# Mutating a three-helix minibinder against a hydrogenase maturation protease

The surface covered here is a largely greasy patch on a bacterial hydrogenase maturation protease, an enzyme that trims the hydrogenase large subunit as it matures. The binder is a 77-residue minibinder.

The target sequence: MEGQKHILISGVGNVLHQDDGFGIEVVRQLQKKNGLPETVEIMETGIGGIHLVQELYRGYEVLILVDAVSRDREAGQIYMLEAEVPDINEFSFDEKSEFLADMHFTNPSRALMLAKALNILPEKVYILGCQPVAYQDFDLGLSEEVIKAVPYAIERLESWVERYYKDKETSDQ

The starting binder: SSEESKSLELQAEILRELVRQFASQSSSEDDEEEARRIRELMEEVEKAIGEGDIERAKYLIDELKRKVFDFIDRVQQ

The two are predicted to dock like this:
């Protein structure tokens, strides 16, 4: 099997804003570990949603966003969700006009809607989320609870990828 | 169909904004020339959509996507 990419794992968020750097830290550690198959692409997207759209144009079956996402759970809790991406083709005329007028600063969420509208969004989109700690202290870096969650996020991603390819291998036989 | 035409119009509008954003970030003469060529292709796409030539519009949109994303790659280096 020749160089085909199936999965994009994208770390999103801003490393300068405490726990909002969770996704970036996870993907950086995944890249350093280099333990995933060559068919998995790992990307540090940060807050640059246009770079995500550009990468999705290359074609993937699965996108996994890694992000700090508050859902009123215990700090550091890891969860995985399947994302529902709105279809802006179904927006009213006024909603489309408003969306297009604000395209200048595309964030990752808007990037998914753009990719869907351009017919380049993967069929499956997941979010690996981590519950952040709400606090105001300045420090470059993650809270202790979120730091402790990074290894579990990596393990969860590696296990998911392993199962994906086991299922794909069985289907191909 | 009317739904397919609306989708093509939206795609063209998205691609136009992407070129505007990245062209404004570059002062390279090569990038300015390529942005000009892309805008000419966008005019052909808009004309095909306006004339209801959906098959031509779809073909041109695919070409437009490729050129826009290649342009973005060049601007970013």
């Amino acid at each position: 099997m020749e160089g085909q990419k199936h999965i994009l794992i994208s770390g999103v968020g801003n490393v300068l804003h405490q726990d909002d750097g969770f996704g970036i830290e996870v993907v950086r550690q995944l890249q350093k570990k280099n333990g995933l198959p060559e068919t998995v692409e790992i990307m540090e997207t940060g807050i640059g949603g246009i770079h995500l759209v550009q990468e999705l144009y290359r074609g993937y079956e699965v996108l996994i966003l890694v992000d700090a996402v508050s859902r009123d759970r215990e700090a550091g809790q890891i969860y995985m969700l399947e994302a529902e991406v709105p279809d802006i083709n179904e927006f009213s005329f006024d909603e489309k006009s408003e969306f297009l007028a604000d395209m200048h600063f595309t964030n990752p969420s808007r990037a998914l809607m753009l990719a869907k509208a351009l017919n380049i969004l993967p069929e499956k989109v997941y979010i690996l989320g981590c519950q952040p700690v709400a606090y105001q202290d300045f420090d470059l870096g993650l809270s202790e609870e979120v730091i402790k969650a990074v290894p579990y996020a990596i393990e969860r991603l590696e296990s998911w990828v392993e199962r994906y390819y086991k299922d794909k291998e069985t289907s191909d036989q | 169909s009317s739904e397919e035409s609306k989708s093509l119009e939206l795609q063209a509008e998205i691609l136009r904004e992407l070129v505007r954003q990245f062209a404004s970030q570059s002062s390279s003469e090569d990038d300015e020339e390529e942005a000009r060529r892309i805008r000419e292709l966008m005019e052909e796409v808009e004309k095909a959509i306006g004339e209801g030539d959906i098959e031509r519009a779809k073909y041109l949109i695919d070409e437009l996507k490729r050129k826009v994303f290649d342009f973005i790659d060049r601007v970013q280096q």

On the target, one helix offers Ile50, Val53, Gln54 and Tyr57, with His51 and Arg58 adding polar character. Beside it lie Ile88, Asn89, Leu100, Leu114 and Leu118, with Met103 and Ile120 in loops. The binder laid two helices over this patch. Its helix 1 supplied Leu10, Gln11, Ile14, Leu15, Glu17, Leu18 and Phe22; its helix 3 supplied Lys65, Arg66, Phe69, Ile72, Asp73 and Gln76.

Both the structures and the effects described here were computed by a prediction model, not measured, and real binding may differ. Each mutant was compared with the current lead, at first the starting binder, and replaced it only if it was predicted to bind better.

## Glu17Asp and Lys65His

According to the structural model, Glu17Asp together with Lys65His decreased binding to the target. In the current lead, binder Lys65 lay against target Tyr57 and Leu118, and its side chain hydrogen-bonded to the backbone of Leu118. His65 kept the packing but lost that bond, which may explain the decline. Asp17 still rested on target Met103, as Glu17 had. Elsewhere, binder Phe69 lost its contact with target Ile120. The lead stayed unchanged.

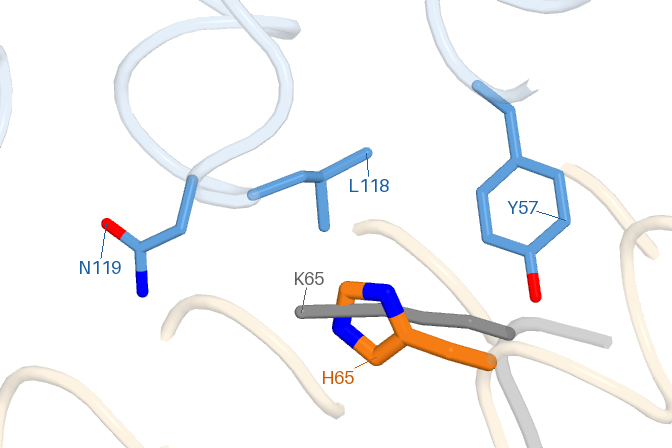
Binder mutation Lys65His near target Tyr57, Leu118 and Asn119, with the old side chain in gray, the new one in orange and target residues in blue. Here and below, any dashes link polar atoms that lie close in one sampled model; the text goes by what most predictions agree on, which may be fewer bonds.

## Gln11Glu and Phe22Leu

The pair Gln11Glu and Phe22Leu probably impaired binding. On helix 1, Glu11 kept Gln11's packing on target Leu118 and added a hydrogen bond to target Asn119. Phe22 had packed on target Ile50, whereas Leu22 made no lasting contact with the target. The smaller side chain perhaps no longer reached the patch, though the two mutations were never separated. Neither was kept.

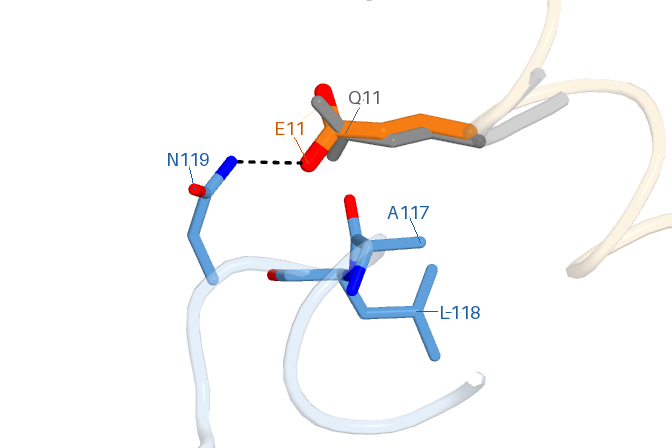
Binder mutation Gln11Glu beside target Ala117, Leu118 and Asn119.

## Arg66Ala and Gln76His

The variant with Arg66Ala and Gln76His was annotated, as a prediction, as roughly affinity-preserving. Both positions are on helix 3. Arg66 had hydrogen-bonded to target Tyr57 through its backbone, and Ala66 did the same; trimming a side chain need not disturb a backbone bond. Gln76 had hydrogen-bonded to target His51 and Gln54, while His76 packed on His51 instead. With no predicted gain, the lead stayed as it was.

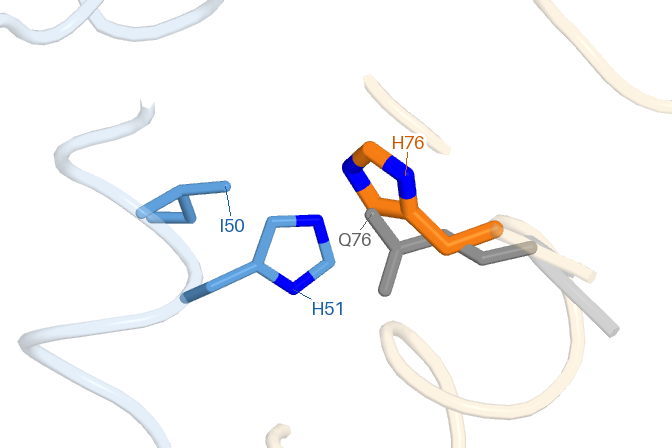
Binder mutation Gln76His near target Ile50 and His51, with the old binder laid onto the new pose.

## Ser7His and Phe69Ala

Introducing Ser7His and Phe69Ala gave a steep predicted decline in binding. Phe69, on helix 3, had filled a space lined by target Val53, Gln54, Tyr57 and Ile120. Ala69 could not be placed reliably against the target, and neither could His7, whose predecessor Ser7 had only grazed target Asn89. Losing a large aromatic side chain from a greasy site probably contributed, but the pairing leaves the share of each mutation open. Both were dropped.

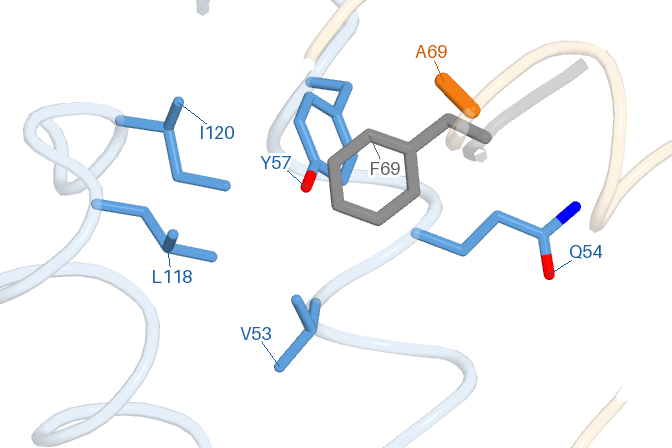
Binder mutation Phe69Ala near target Val53, Gln54, Tyr57, Leu118 and Ile120.

## Glu17Ser and Asp73Leu

With Glu17Ser and Asp73Leu made together, recognition of the target was expected to continue almost unaltered. Ser17 still touched target Met103. Asp73, on helix 3, had hydrogen-bonded to target Gln54 and formed a salt bridge with target Arg58; Leu73 merely grazed Gln54. Meanwhile binder Ile14 gained packing on target Leu100, which may have offset the lost polar contacts. The mutant did not replace the lead.

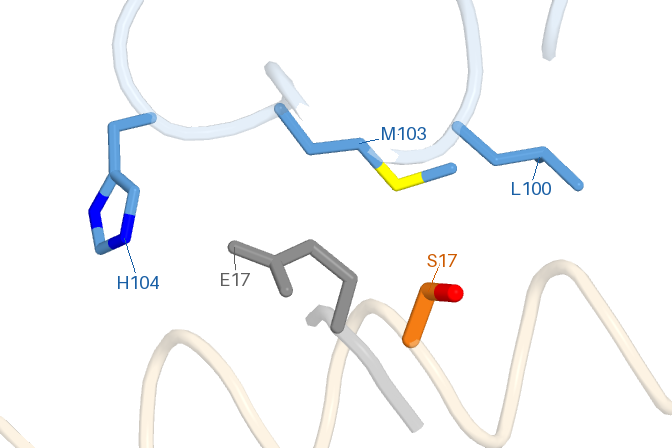
Binder mutation Glu17Ser near target Leu100, Met103 and His104.

## Ser7Leu and Lys65Asp

Ser7Leu and Lys65Asp yielded a binder predicted to grip the target far less firmly than the current lead. Neither new residue settled into a dependable position. Lys65 had packed on target Tyr57 and Leu118 and hydrogen-bonded to the backbone of Leu118, and all of this was lost. Asp65 is shorter and carries the opposite charge, so it was probably a poor substitute. The effect of Leu7 cannot be isolated. The lead was retained.

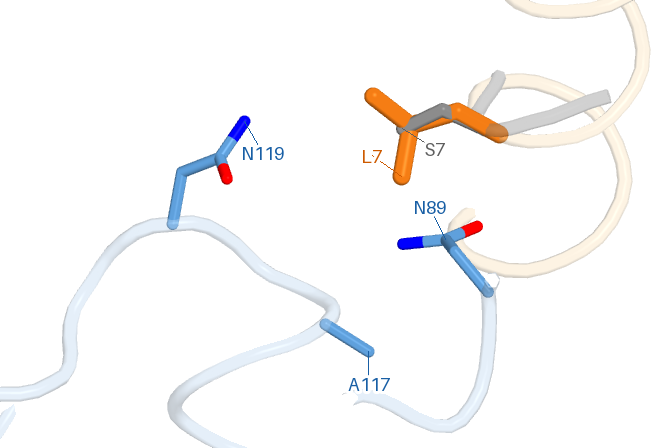
Binder mutation Ser7Leu near target Asn89, Ala117 and Asn119, with the variant laid onto the earlier design's pose.

## Glu17Met and Leu18Phe

According to the structural model, Glu17Met with Leu18Phe increased binding to the target. Glu17 had packed on target Met103 alone; Met17 packed on both Leu100 and Met103. Next to it on helix 1, Leu18 had touched only target Ile50, while Phe18 reached Ile50, Val53 and Leu114. Larger or less polar side chains plausibly suited these greasy neighbors, though the gain belongs to the pair. Both mutations were carried forward, and this mutant became the current lead.

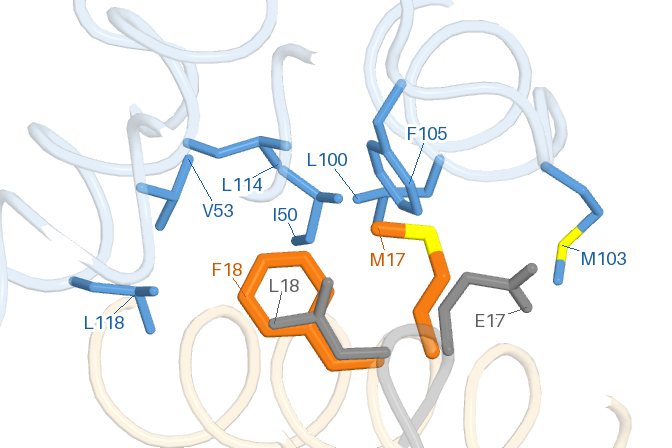
Binder mutations Glu17Met and Leu18Phe near target Ile50, Val53, Leu100, Met103, Phe105, Leu114 and Leu118.

## Ile14Met and Phe69Tyr

The combination of Ile14Met and Phe69Tyr probably impaired binding severely. Ile14, in helix 1, had packed on target Leu114 and Leu118, and Phe69 on Val53, Gln54, Tyr57 and Ile120. The model could not position either replacement with confidence. Tyr69 keeps the aromatic ring but adds a polar hydroxyl, which may have been unwelcome among mostly greasy neighbors. Met14 could equally have done harm. The lead kept Ile14 and Phe69.

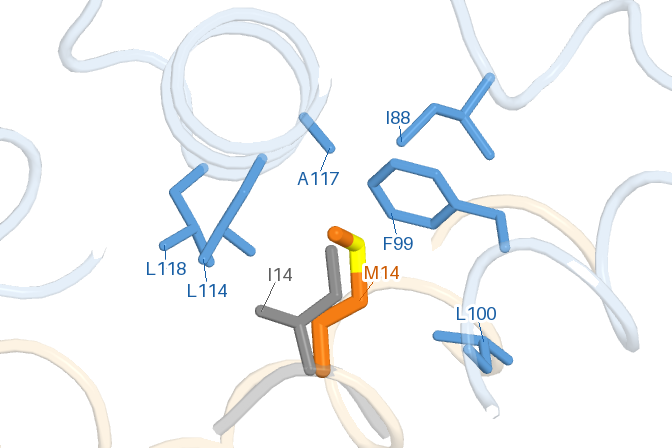
Binder mutation Ile14Met near target Ile88, Phe99, Leu100, Leu114, Ala117 and Leu118.

## Ile14Leu and Gln21Tyr

The variant with Ile14Leu and Gln21Tyr was annotated, as a prediction, as strongly affinity-lowering. Leu14 kept the packing on target Leu114 and Leu118 and even added Leu100. Gln21, farther along helix 1, had only grazed target Met103, and Tyr21 made no steady contact. Binder Glu13 also lost its packing on Leu100. These modest changes do not account for so large a decline. The lead was untouched.

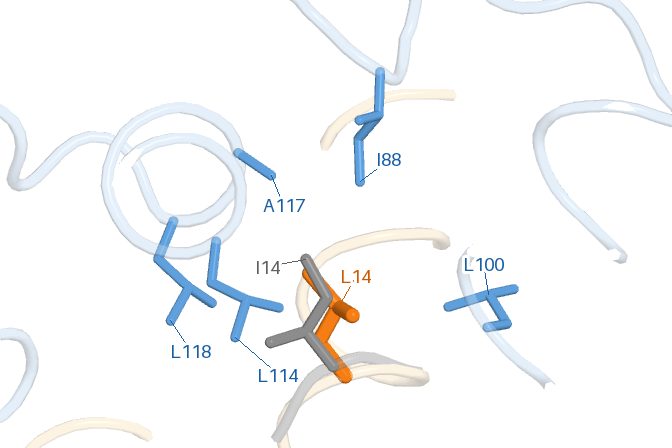
Binder mutation Ile14Leu near target Ile88, Leu100, Leu114, Ala117 and Leu118.

## Met17Leu and Ile72Met

Introducing Met17Leu and Ile72Met gave a predicted improvement in binding. Leu17 packed on target Leu100 and Met103, just as Met17 had. On helix 3, Met72 packed on target Gln54, just as Ile72 had. All four side chains are nonpolar, and the contacts do not show where the gain came from. Both mutations were carried forward, joining Leu18Phe in the new current lead.

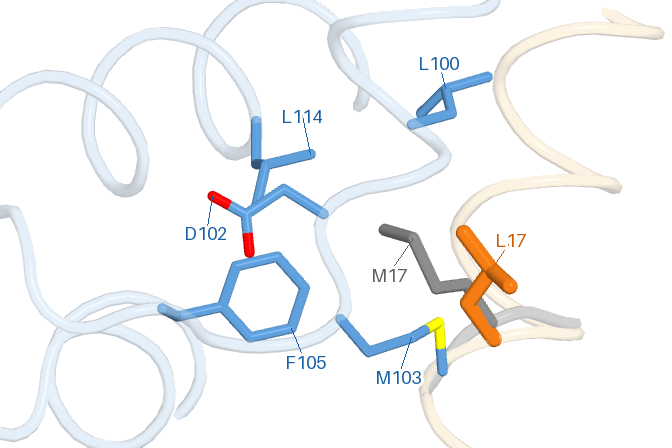
Binder mutation Met17Leu near target Leu100, Asp102, Met103, Phe105 and Leu114.

## Lys65Glu and Arg66His

With Lys65Glu and Arg66His in place, recognition of the target was expected to deteriorate sharply. Glu65 only skimmed target Tyr57 and Leu118, where Lys65 had packed firmly and hydrogen-bonded to the backbone of Leu118. His66 still hydrogen-bonded to Tyr57, but through its side chain rather than its backbone. Reversing the charge at position 65 probably cost the lysine's contacts, although His66 may also have played a part. The lead kept Lys65 and Arg66.

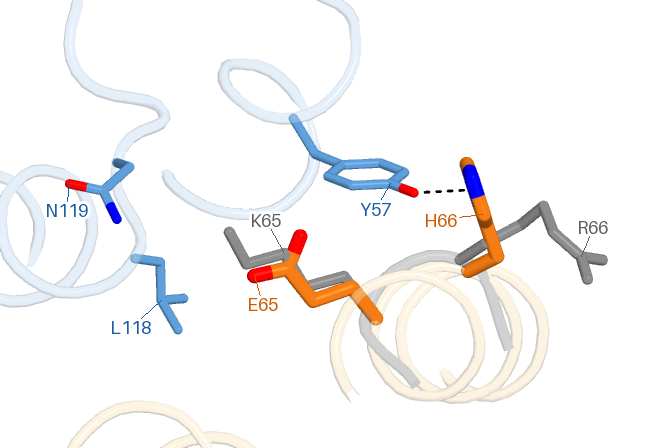
Binder mutations Lys65Glu and Arg66His near target Tyr57, Leu118 and Asn119.

## Gln21Asp and Gly50Ala

Gln21Asp and Gly50Ala yielded a binder predicted to grip the target about as firmly as the current lead. Asp21 formed a hydrogen bond with target His104, where Gln21 had only brushed Ile50 and Met103. Position 50, in the binder's helix 2, made no steady target contact before or after. Binder Leu10 lost its packing on target Leu100, which may have canceled the new bond's benefit. Neither mutation was adopted.

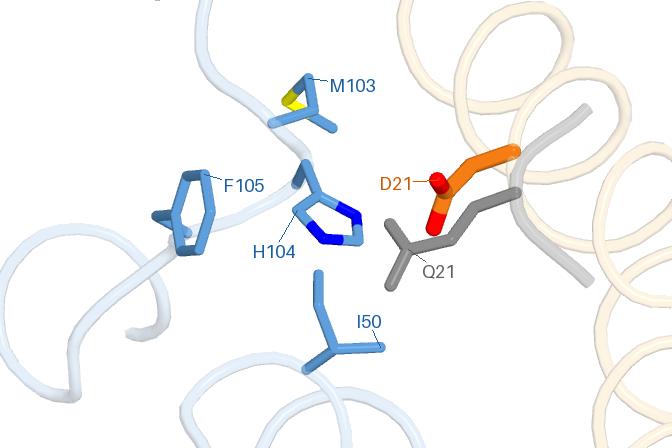
Binder mutation Gln21Asp near target Ile50, Met103, His104 and Phe105.

## Ser7Arg and Leu15Ile

According to the structural model, Ser7Arg with Leu15Ile greatly decreased binding to the target. Arg7 packed on target Asn89 and formed a salt bridge with target Asp87, as opposite charges can. Yet Ile15 only grazed target Leu118, where Leu15 had packed, and binder Lys65 lost its packing there too. The weakened contacts around Leu118 may have outweighed the new salt bridge. The lead stayed in place.

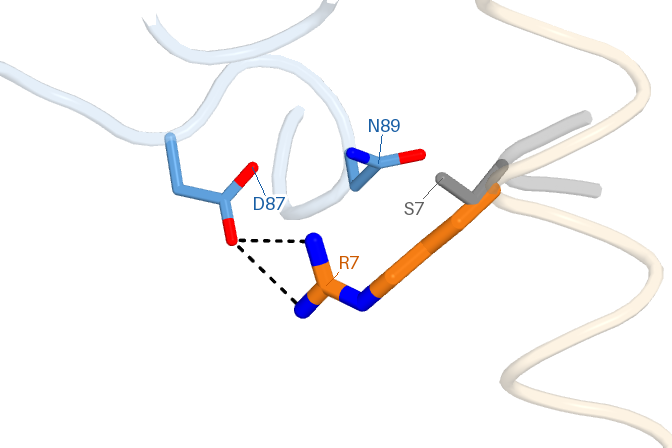
Binder mutation Ser7Arg near target Asp87 and Asn89.

## Gln21Ile and Phe69Val

Gln21Ile and Phe69Val together probably impaired binding badly. In the current lead, Phe69 packed on target Val53, Gln54, Tyr57, Leu118 and Ile120. Neither Val69 nor Ile21 could be placed with confidence. Valine is nonpolar but smaller than phenylalanine and has no ring, so it probably filled the site poorly. Any separate effect of Ile21 is hidden by the pairing. Both were rejected.

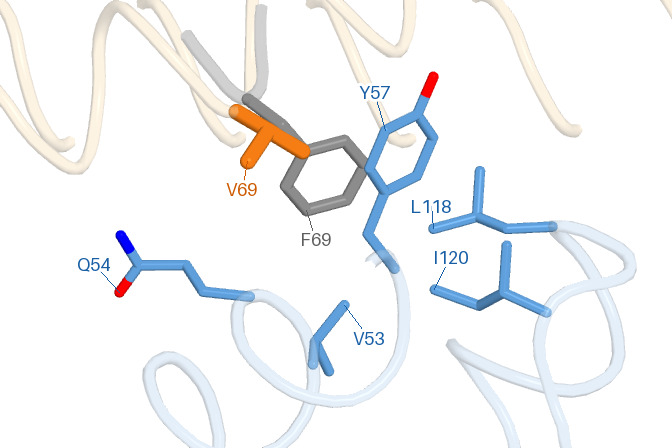
Binder mutation Phe69Val near target Val53, Gln54, Tyr57, Leu118 and Ile120.

## Gln11Ala and Leu15Met

The variant with Gln11Ala and Leu15Met was annotated, as a prediction, as markedly affinity-lowering. Gln11 had packed on target Leu118; the smaller Ala11 barely met Ala117 and Leu118, perhaps because it had too little side chain to cover them. Met15 still packed on Leu118, but Lys65 lost its contact there. The two mutations cannot be judged separately. The lead was left unchanged.

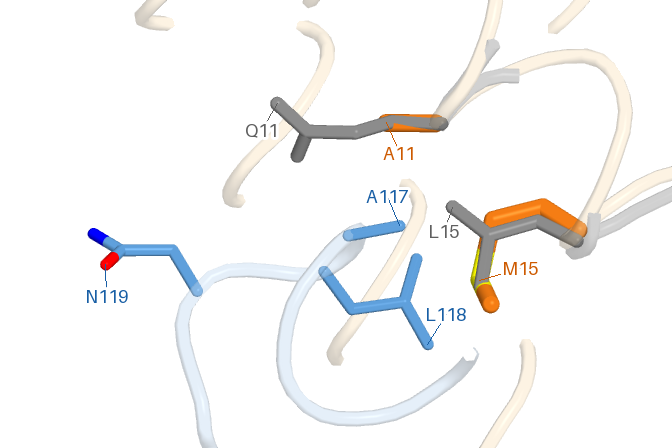
Binder mutations Gln11Ala and Leu15Met near target Ala117, Leu118 and Asn119.

## The overall best design

The overall best was the lead carrying Glu17Leu, Leu18Phe and Ile72Met relative to the start. It was predicted to bind far better than the starting binder.

The final binder: SSEESKSLELQAEILRLFVRQFASQSSSEDDEEEARRIRELMEEVEKAIGEGDIERAKYLIDELKRKVFDFMDRVQQ

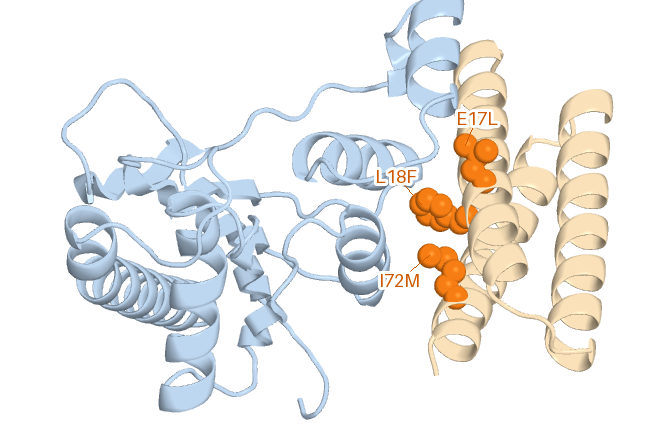
The whole final complex, with the target in pale blue, the binder in pale orange, and the side chains that differ from the start as orange spheres.

## What this target wants from a binder

The predictions favored a greasy helix 1 facing target Ile50, Val53, Leu100, Met103, Leu114 and Leu118. At position 17, methionine and then leucine appeared in the improved designs, while serine was roughly neutral and aspartate accompanied a decline, each alongside another mutation. Phenylalanine at 18 came with broader contact. Ile14 and Leu15 are best left alone: even similar nonpolar replacements accompanied large predicted losses, though always in pairs.

On helix 3, Phe69 looked like the central anchor. Alanine, tyrosine and valine there all coincided with steep declines, so a large, purely nonpolar aromatic seems the safest choice. Lys65 also deserves protection. Histidine, aspartate and glutamate all lost its hydrogen bond to the backbone of target Leu118, and every such mutant was predicted to bind worse. Methionine at 72 was part of an improvement, but its own contribution is unknown.

The edges appeared more forgiving. Changes at 73 and 76 were tolerated in the pairs tried, as were alanine at 66 and aspartate at 21. Bulky tyrosine or isoleucine at 21 accompanied large losses, as did every change at 7, but their partners may have been responsible. The predictions therefore favor preserving the greasy core and Lys65 before adding polar contacts at the rim, since even a new salt bridge there did not rescue a mutant with weakened packing around Leu118.